# Substitutions in a minibinder against a Paenibacillus NAD(+) diphosphatase

The target is NAD(+) diphosphatase from an unclassified Paenibacillus, possibly just one domain of it.

Target sequence: MSTAVLNRELDRILLIQQYKRKDYILLAGYVNKGENAEVALVREVKEEAGLEVIAYEYMRSQYFAPSNTLMLNYISVADTEDLSAMSDELDHAAWFTLDEAADAILPGSLAESFLLTIIDKLRQGRALEDFTAAVR

Starting binder: MNAREVYEELRSILLELIDNDFDVPGPDELFERVFELSPLFLALEASSDDGSEFYSEVSESEVREVKKLIIYFEDYYFSDEAREKRRRRR

The two are predicted to dock like this:
Amino acid sequence: MSTAVLNRELDRILLIQQYKRKDYILLAGYVNKGENAEVALVREVKEEAGLEVIAYEYMRSQYFAPSNTLMLNYISVADTEDLSAMSDELDHAAWFTLDEAADAILPGSLAESFLLTIIDKLRQGRALEDFTAAVR
Amino acid sequence: MNAREVYEELRSILLELIDNDFDVPGPDELFERVFELSPLFLALEASSDDGSEFYSEVSESEVREVKKLIIYFEDYYFSDEAREKRRRRR
């Protein structure tokens, strides 16, 4: 699964860098055996970015035929922007405004395709109450 | 191939590509090999009876590492940069 992590204000998106590369992408991970996708979402955001997910929304799935992969695309809303507990697995993570994120993300990537869909949805008007509250 | 052999080859190829900024001799053969091994690795993990025999050969952290490399590779493969590099090689 792949997720755009938003702040509470829904005006900034978390982008990440990995593997000593300078390109920005979205946070992603696999759903573990026996794990619901939303549980994996909350777990991966916590493990990678050290953030608590308070709400989410399933957006779409995409099948990637070359590797026979089904990608589940989610929006996550984090309770804070505090990255002090970020995992060593990330080289860098930063909060971007919607326009900054569209400019910074790896052009043409699967992450960009999803990001642009999310930005379009957010510009149609969204409130935190429109998302599914994360279950504890 | 067993789970350890698939893991080692898949990881080796992915890191070689990433460490060299995907600028390696004959990269399309390596891409094809990744597309071959990735679903095989995932199928071996998924078909494991109780998971214990698979995880005695490839640990949970090693599985997580390879899965993250696969996701990154897929994102990069479709990027404008990667497509342009493939076009220039042909």

All structures here, and all verdicts on whether a change strengthens, weakens or maintains binding, are computed rather than measured.

## Trial 1: Glu74Tyr and Glu81His

Q: Binder Glu74 lies against target Phe64 and hydrogen-bonds to Ser67, while binder Glu81 grazes target Arg21. What do Glu74Tyr and Glu81His do together?

A: The pair ranks about the same, so the starting binder remains the working design. Tyr74 keeps the glutamate's contacts and adds target Thr69, while His81 has no lasting partner. Neither acid seems essential.

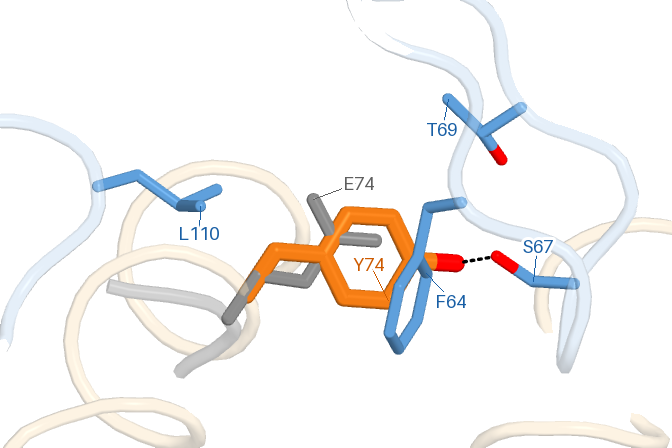
Glu74Tyr beside target Phe64, Ser67, Thr69 and Leu110, with the old side chain gray, the new one orange and target residues blue. Dashes in these pictures mark polar contacts in a single prediction; some don't hold up in repeat predictions, and the text doesn't count them.

## Trial 2: Arg64Lys and Leu69His

Q: On binder helix 4, Arg64 forms salt bridges with target Glu44, Glu47, Glu48 and Glu89, close to Arg43, and Leu69 rests on target Tyr19. How do Arg64Lys and Leu69His fare?

A: They are expected to hurt and are dropped. Lys64 retains only target Glu47 and Glu48, while His69 touches and hydrogen-bonds to target Tyr19. Lysine's narrower reach or histidine's polarity could be responsible.

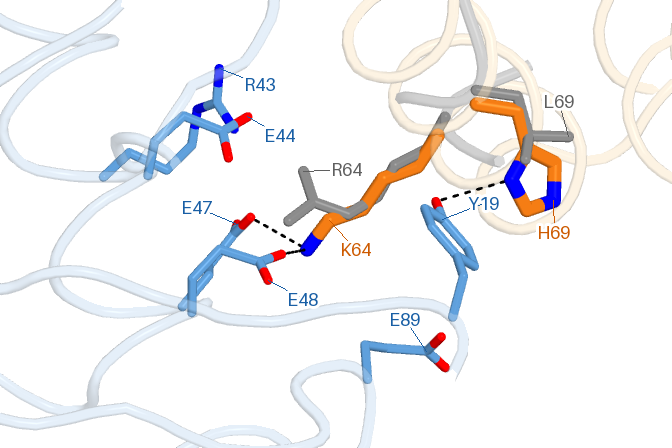
Arg64Lys and Leu69His with target Tyr19, Arg43, Glu44, Glu47, Glu48 and Glu89.

## Trial 3: Phe35Leu

Q: Phe35, on binder helix 2, sits against target Pro66 and Ser67. What follows from Phe35Leu?

A: The ranking hardly moves, and phenylalanine stays. Leu35 meets the same target residues, suggesting that a smaller hydrophobic group covers this spot adequately.

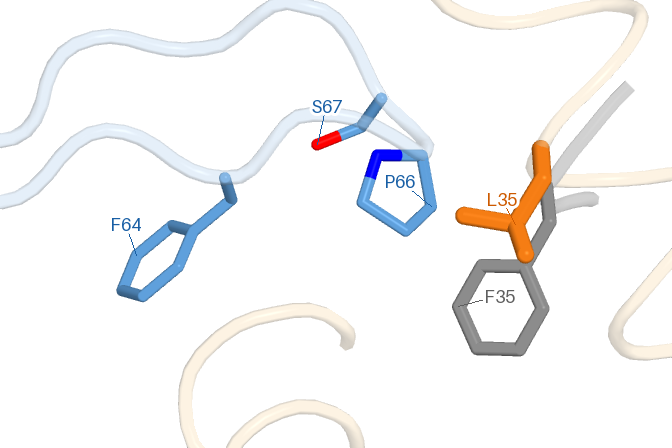
Phe35Leu near target Phe64, Pro66 and Ser67.

## Trial 4: Phe22Gln

Q: Phe22, in a binder loop, leans on target Arg21. What happens with Phe22Gln?

A: It ranks worse and is discarded. Gln22 finds no stable partner, and distant binder Asp80 loses target Pro107. The ring may help position the loop and neighboring helices.

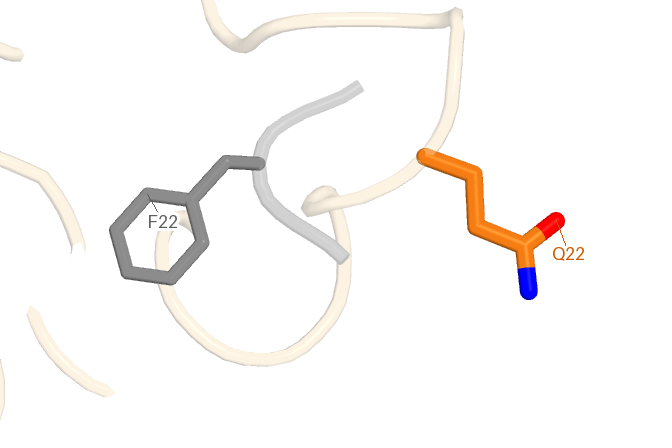
Phe22Gln, with the old binder laid onto the new pose and no target residue near enough to draw.

## Trial 5: Glu57Leu and Glu74Tyr

Q: Glu57, on binder helix 3, has no regular target contact, while binder Glu74 meets target Phe64 and Ser67. What about Glu57Leu with Glu74Tyr?

A: Predicted binding is essentially unchanged, and neither is kept. Leu57 stays off the interface, and Tyr74 again reproduces the glutamate's contacts, so the ring apparently adds little.

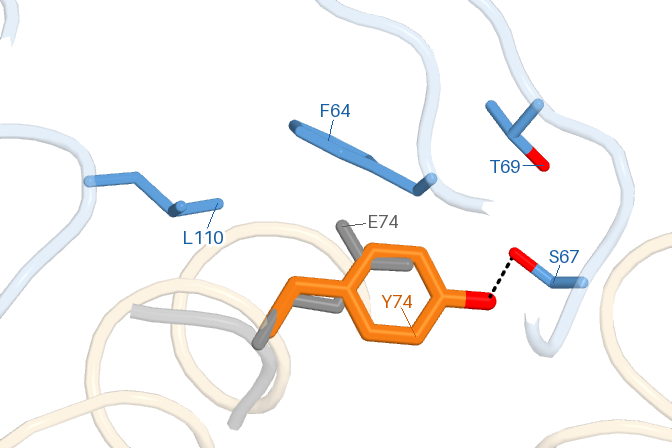
Glu74Tyr with target Phe64, Ser67, Thr69 and Leu110.

## Trial 6: Ile18Glu and Tyr72Glu

Q: Ile18, on binder helix 1, touches target Tyr19. Tyr72, on binder helix 4, contacts target Tyr19 and Ile25 and hydrogen-bonds to Arg21 and Asp23. Where do Ile18Glu and Tyr72Glu lead?

A: The design ranks far worse and is rejected. It cannot be placed reliably on the target, so its contacts are unknown. Charging two largely nonpolar positions plausibly disrupts packing, but their effects cannot be separated.

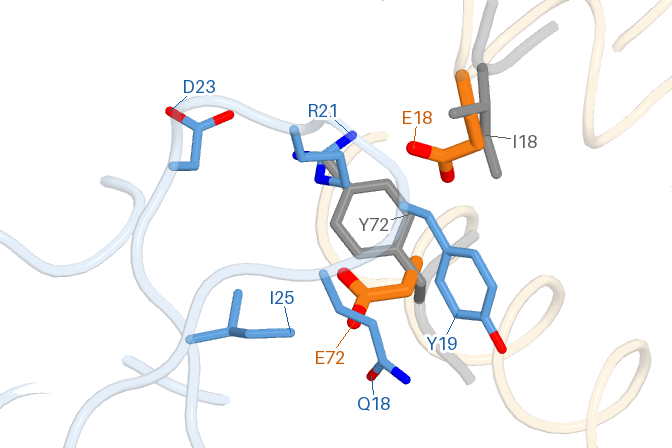
Tyr72Glu and Ile18Glu with target Gln18, Tyr19, Arg21, Asp23 and Ile25.

## Trial 7: Ile18Ser

Q: With binder Ile18 still against target Tyr19, what does Ile18Ser do alone?

A: It comes out about level, and isoleucine stays. Ser18 hydrogen-bonds to the backbone of target Tyr19, perhaps compensating for the lost nonpolar contact.

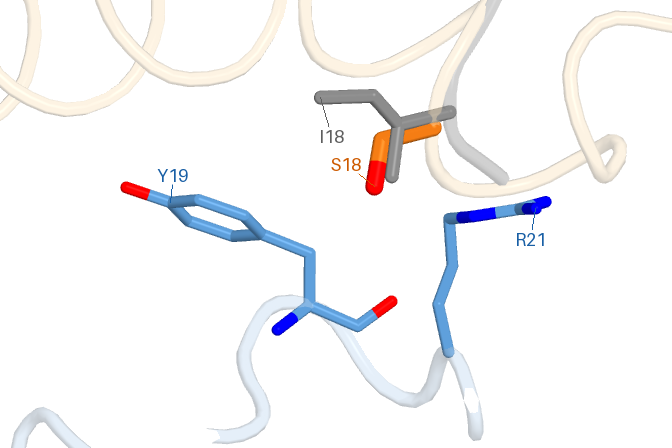
Ile18Ser beside target Tyr19 and Arg21.

## Trial 8: Ser79Ala

Q: Ser79, on binder helix 4, touches Leu106 in a target loop. What is the effect of Ser79Ala?

A: It is expected to help, and Ala79 enters the working design. Alanine contacts target Leu106 and Ser109, while elsewhere binder Lys68 gains a salt bridge to target Glu89. A methyl group probably suits the leucine better than a hydroxyl does, and alanine also favors helices.

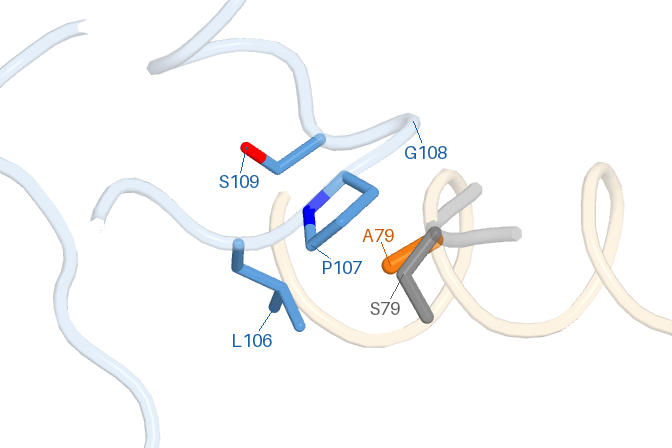
Ser79Ala against target Leu106, Pro107, Gly108 and Ser109.

## Trial 9: Tyr72Val

Q: Binder Tyr72 now nestles among target Ile16, Tyr19, Ile25 and Ala28, hydrogen-bonding to the Ala28 backbone. How does Tyr72Val compare?

A: Valine ranks worse, so tyrosine remains. Val72 reaches only target Tyr19. It seems too short to fill this hydrophobic site, and it has no hydroxyl for the hydrogen bond.

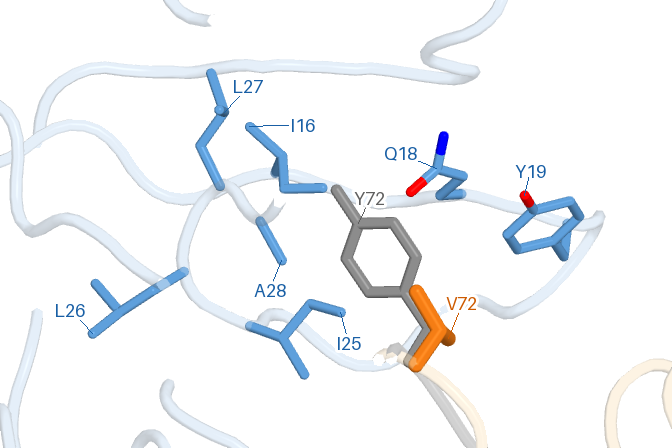
Tyr72Val among target Ile16, Tyr19, Ile25 and Ala28.

## Trial 10: Phe35Leu and Ala82Asp

Q: Binder Phe35 now contacts target Phe64 and Pro66, and binder Ala82 brushes target Gly108. What comes of Phe35Leu with Ala82Asp?

A: The combination is expected to hurt and is set aside. Leu35 preserves its contacts, while Asp82 makes no lasting ones. Since Phe35Leu alone was neutral earlier, suspicion falls on aspartate, a poor helix former, though the contacts offer no clear explanation.

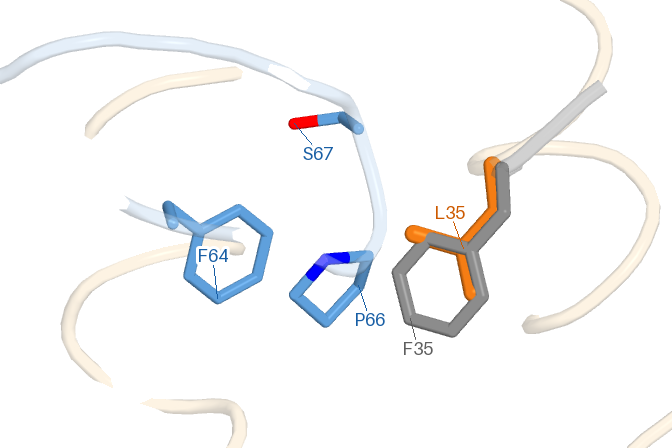
Phe35Leu with target Phe64, Pro66 and Ser67.

## Trial 11: Lys68Tyr

Q: Lys68, on binder helix 4, forms salt bridges with target Glu44, Glu48 and Glu89. What does Lys68Tyr bring?

A: It ranks far worse, and lysine stays. No dependable binding arrangement emerges. A bulky, neutral ring is presumably a poor partner for clustered negative charges.

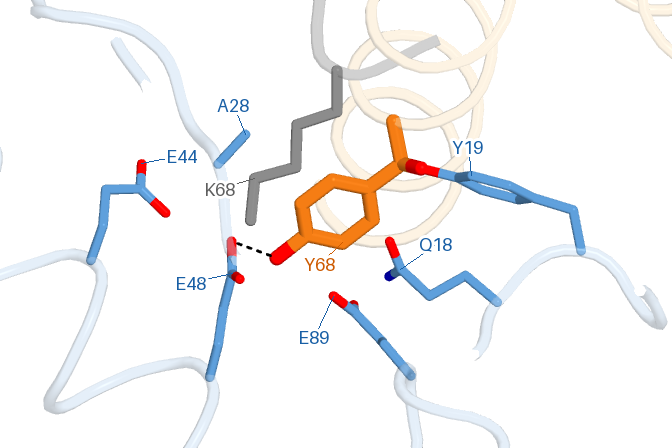
Lys68Tyr with target Tyr19, Ala28, Glu44, Glu48 and Glu89.

## Trial 12: Lys67Trp

Q: Next along the helix, binder Lys67 lies against target Tyr30. How does Lys67Trp turn out?

A: Tryptophan is expected to hurt and is not adopted. It touches target Tyr30 and Thr69, but binder Ile71 loses target Gly29 and Tyr30. The large ring may gain its contact by displacing a neighbor.

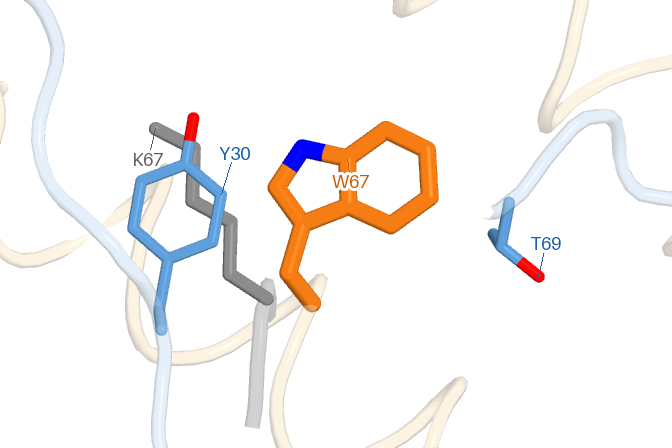
Lys67Trp beside target Tyr30 and Thr69.

## Trial 13: Leu69Phe and Phe78Ile

Q: Binder Leu69 touches target Tyr19, and binder Phe78 meets target Phe64 and Leu110. What results from Leu69Phe and Phe78Ile?

A: The ranking is much as before, so the working design stands. Both new residues keep those partners, and Phe69 adds a backbone hydrogen bond to target Tyr19. Hydrophobic character may matter more than exact shape, although opposing effects could be canceling.

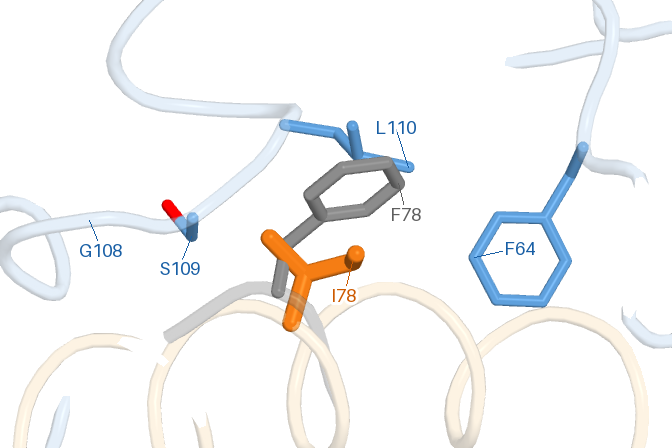
Phe78Ile near target Phe64, Gly108, Ser109 and Leu110.

## Trial 14: Ile18Thr and Glu74Ala

Q: Binder Ile18 touches target Tyr19 and makes a backbone hydrogen bond to Arg21. Binder Glu74 contacts target Phe64 and hydrogen-bonds to Ser67 and Thr69. What do Ile18Thr and Glu74Ala change?

A: Little difference is predicted, and neither goes forward. Thr18 keeps the isoleucine's contacts, while Ala74 retains only target Phe64. The glutamate's hydrogen bonds appear dispensable, perhaps because water can replace them.

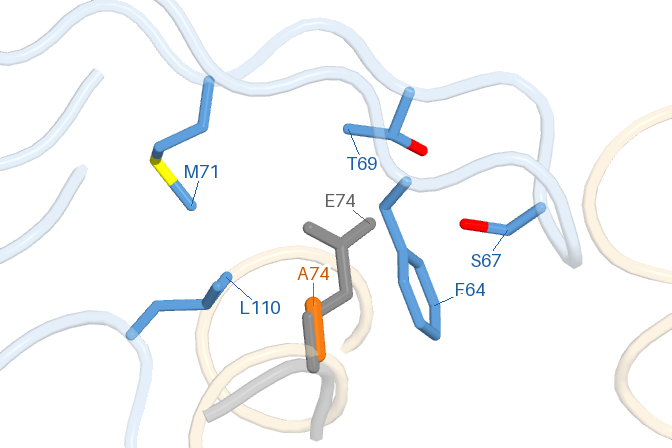
Glu74Ala with target Phe64, Ser67, Thr69, Met71 and Leu110.

## Trial 15: Tyr72Ile and Ala79Glu

Q: Binder Tyr72 sits among target Ile16, Tyr19, Ile25 and Ala28, and binder Ala79 against target Leu106 and Ser109. How do Tyr72Ile and Ala79Glu perform?

A: Together they rank far worse and are abandoned. Like valine, Ile72 reaches only target Tyr19. Glu79 trades the alanine's partners for target Gly108, with a hydrogen bond between backbones. Both sites lose packing, so both substitutions may contribute.

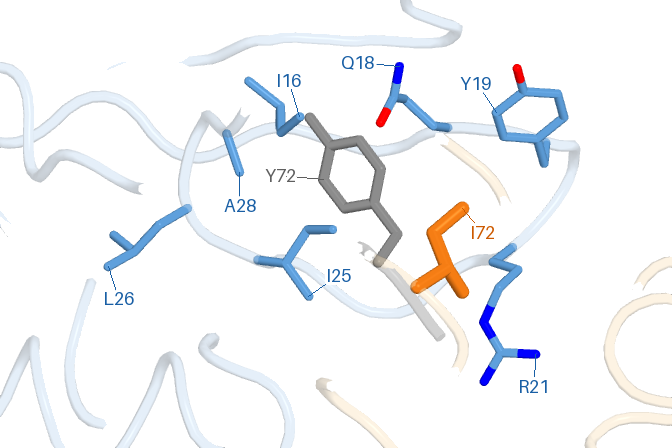
Tyr72Ile among target Ile16, Tyr19, Ile25 and Ala28.

## Trial 16: Asp19Leu and Ala79Leu

Q: Asp19, on binder helix 1, only skims target Tyr19, while binder Ala79 contacts target Leu106 and Ser109. What happens with Asp19Leu and Ala79Leu?

A: This pair ranks worse and is left behind. Leu19 settles against target Tyr19, and Leu79 touches target Leu106 and Gly108. Binder Tyr72, however, loses target Ile16 and its hydrogen bond to Ala28. Bulk at 79 may shift the helix, though Leu19 could also be at fault.

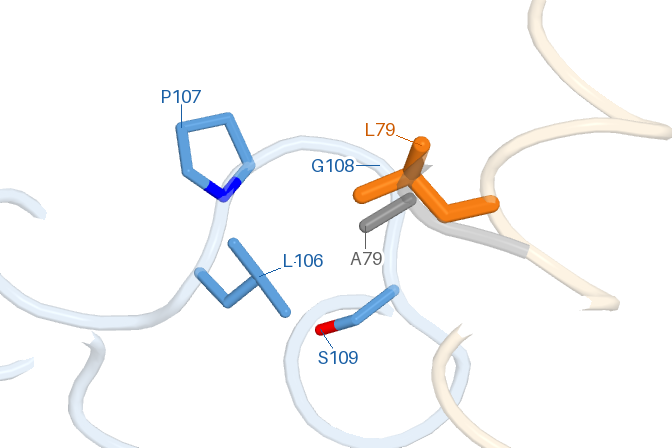
Ala79Leu against target Leu106, Pro107, Gly108 and Ser109.

## Trial 17: Lys68Ser

Q: Binder Lys68 still pairs with target Glu44, Glu48 and Glu89. What does Lys68Ser do?

A: It is expected to hurt greatly, and lysine is retained. Ser68 hydrogen-bonds to target Tyr19, but the salt bridges vanish. With both small and large neutral replacements faring badly, the positive charge is probably what counts.

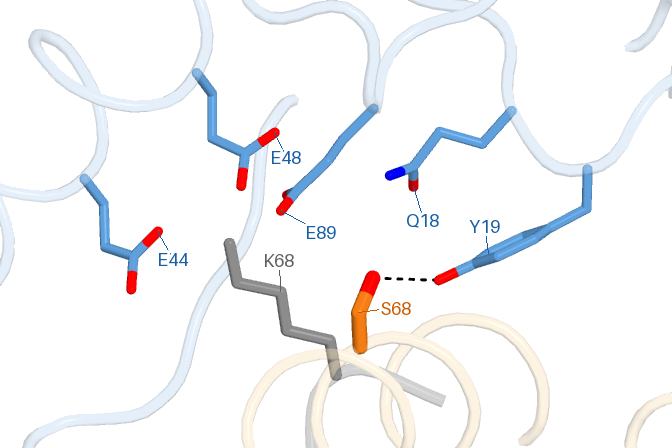
Lys68Ser with target Gln18, Tyr19, Glu44, Glu48 and Glu89.

## Trial 18: Asp19Glu

Q: Binder Asp19 makes only glancing contact with target Tyr19. What follows from Asp19Glu?

A: Glutamate ranks better and joins Ala79 in the working design. It lies against target Tyr19 and Lys20, and binder Leu15 also gains target Tyr19. The extra methylene probably brings the acid nearer the lysine, though no salt bridge is seen, and glutamate suits helices better than aspartate.

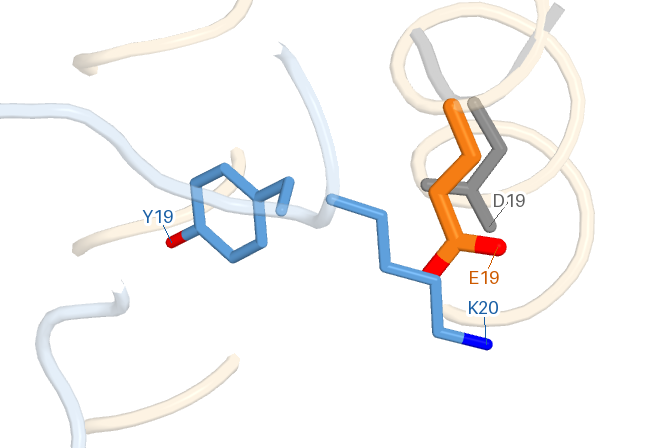
Asp19Glu beside target Tyr19 and Lys20.

## Trial 19: Lys67Gln and Ile71Val

Q: Binder Lys67 touches target Tyr30, and binder Ile71 contacts target Gly29, Tyr30 and Met71. How do Lys67Gln and Ile71Val fare?

A: They are expected to help, and both are carried forward. Gln67 keeps target Tyr30, while Val71 retains only target Met71. The contacts do not explain the gain, and neither substitution can be credited alone.

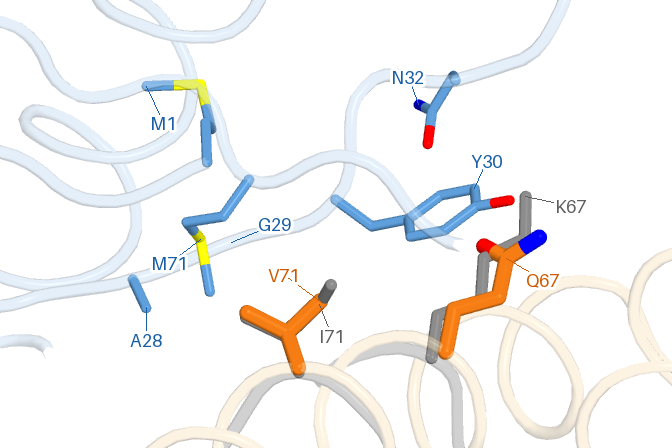
Ile71Val and Lys67Gln with target Ala28, Gly29, Tyr30, Asn32 and Met71.

## What this target wants from a binder

The best design carries Asp19Glu, Lys67Gln, Ile71Val and Ser79Ala. It ranks far better than the start, and its interface is predicted with confidence.

Final binder: MNAREVYEELRSILLELIENDFDVPGPDELFERVFELSPLFLALEASSDDGSEFYSEVSESEVREVQKLIVYFEDYYFADEAREKRRRRR

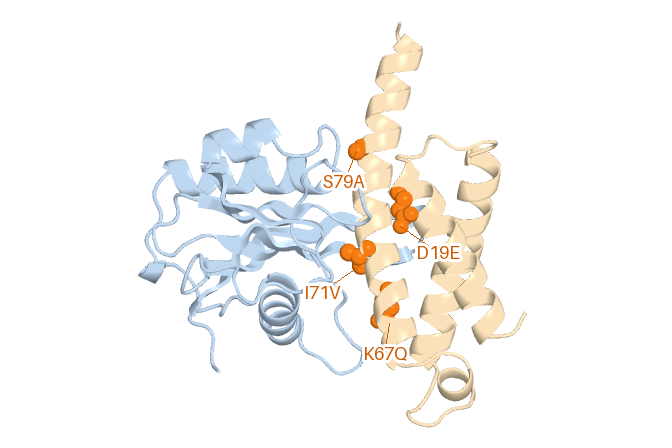
The final complex, with the target pale blue, the binder pale orange and side chains that differ from the start as orange spheres.

The predictions favor an interface built on binder helix 4. Position 68 calls for a long, positive side chain facing target Glu44, Glu48 and Glu89. Position 72 calls for tyrosine, whose ring reaches among target Ile16, Tyr19 and Ile25 and whose hydroxyl can bond to the Ala28 backbone. At 79, a small nonpolar alanine is preferred beside target Leu106. Binder Asp75 hydrogen-bonds to the backbone of target Leu110 and Ala111, but its importance is untested.

Around this core, the predictions favor binder Glu19 against target Tyr19 and Lys20, Gln67 together with Val71, and keeping Phe22. Binder positions 35, 69 and 78 seem to accept other hydrophobic residues, 18 accepts small polar ones, and 74 appears permissive.

They argue against neutral residues at 68, shorter side chains at 72, glutamine at 22 and tryptophan at 67. Larger residues at 79 and aspartate at 82 also look unfavorable, although that evidence comes only from paired substitutions.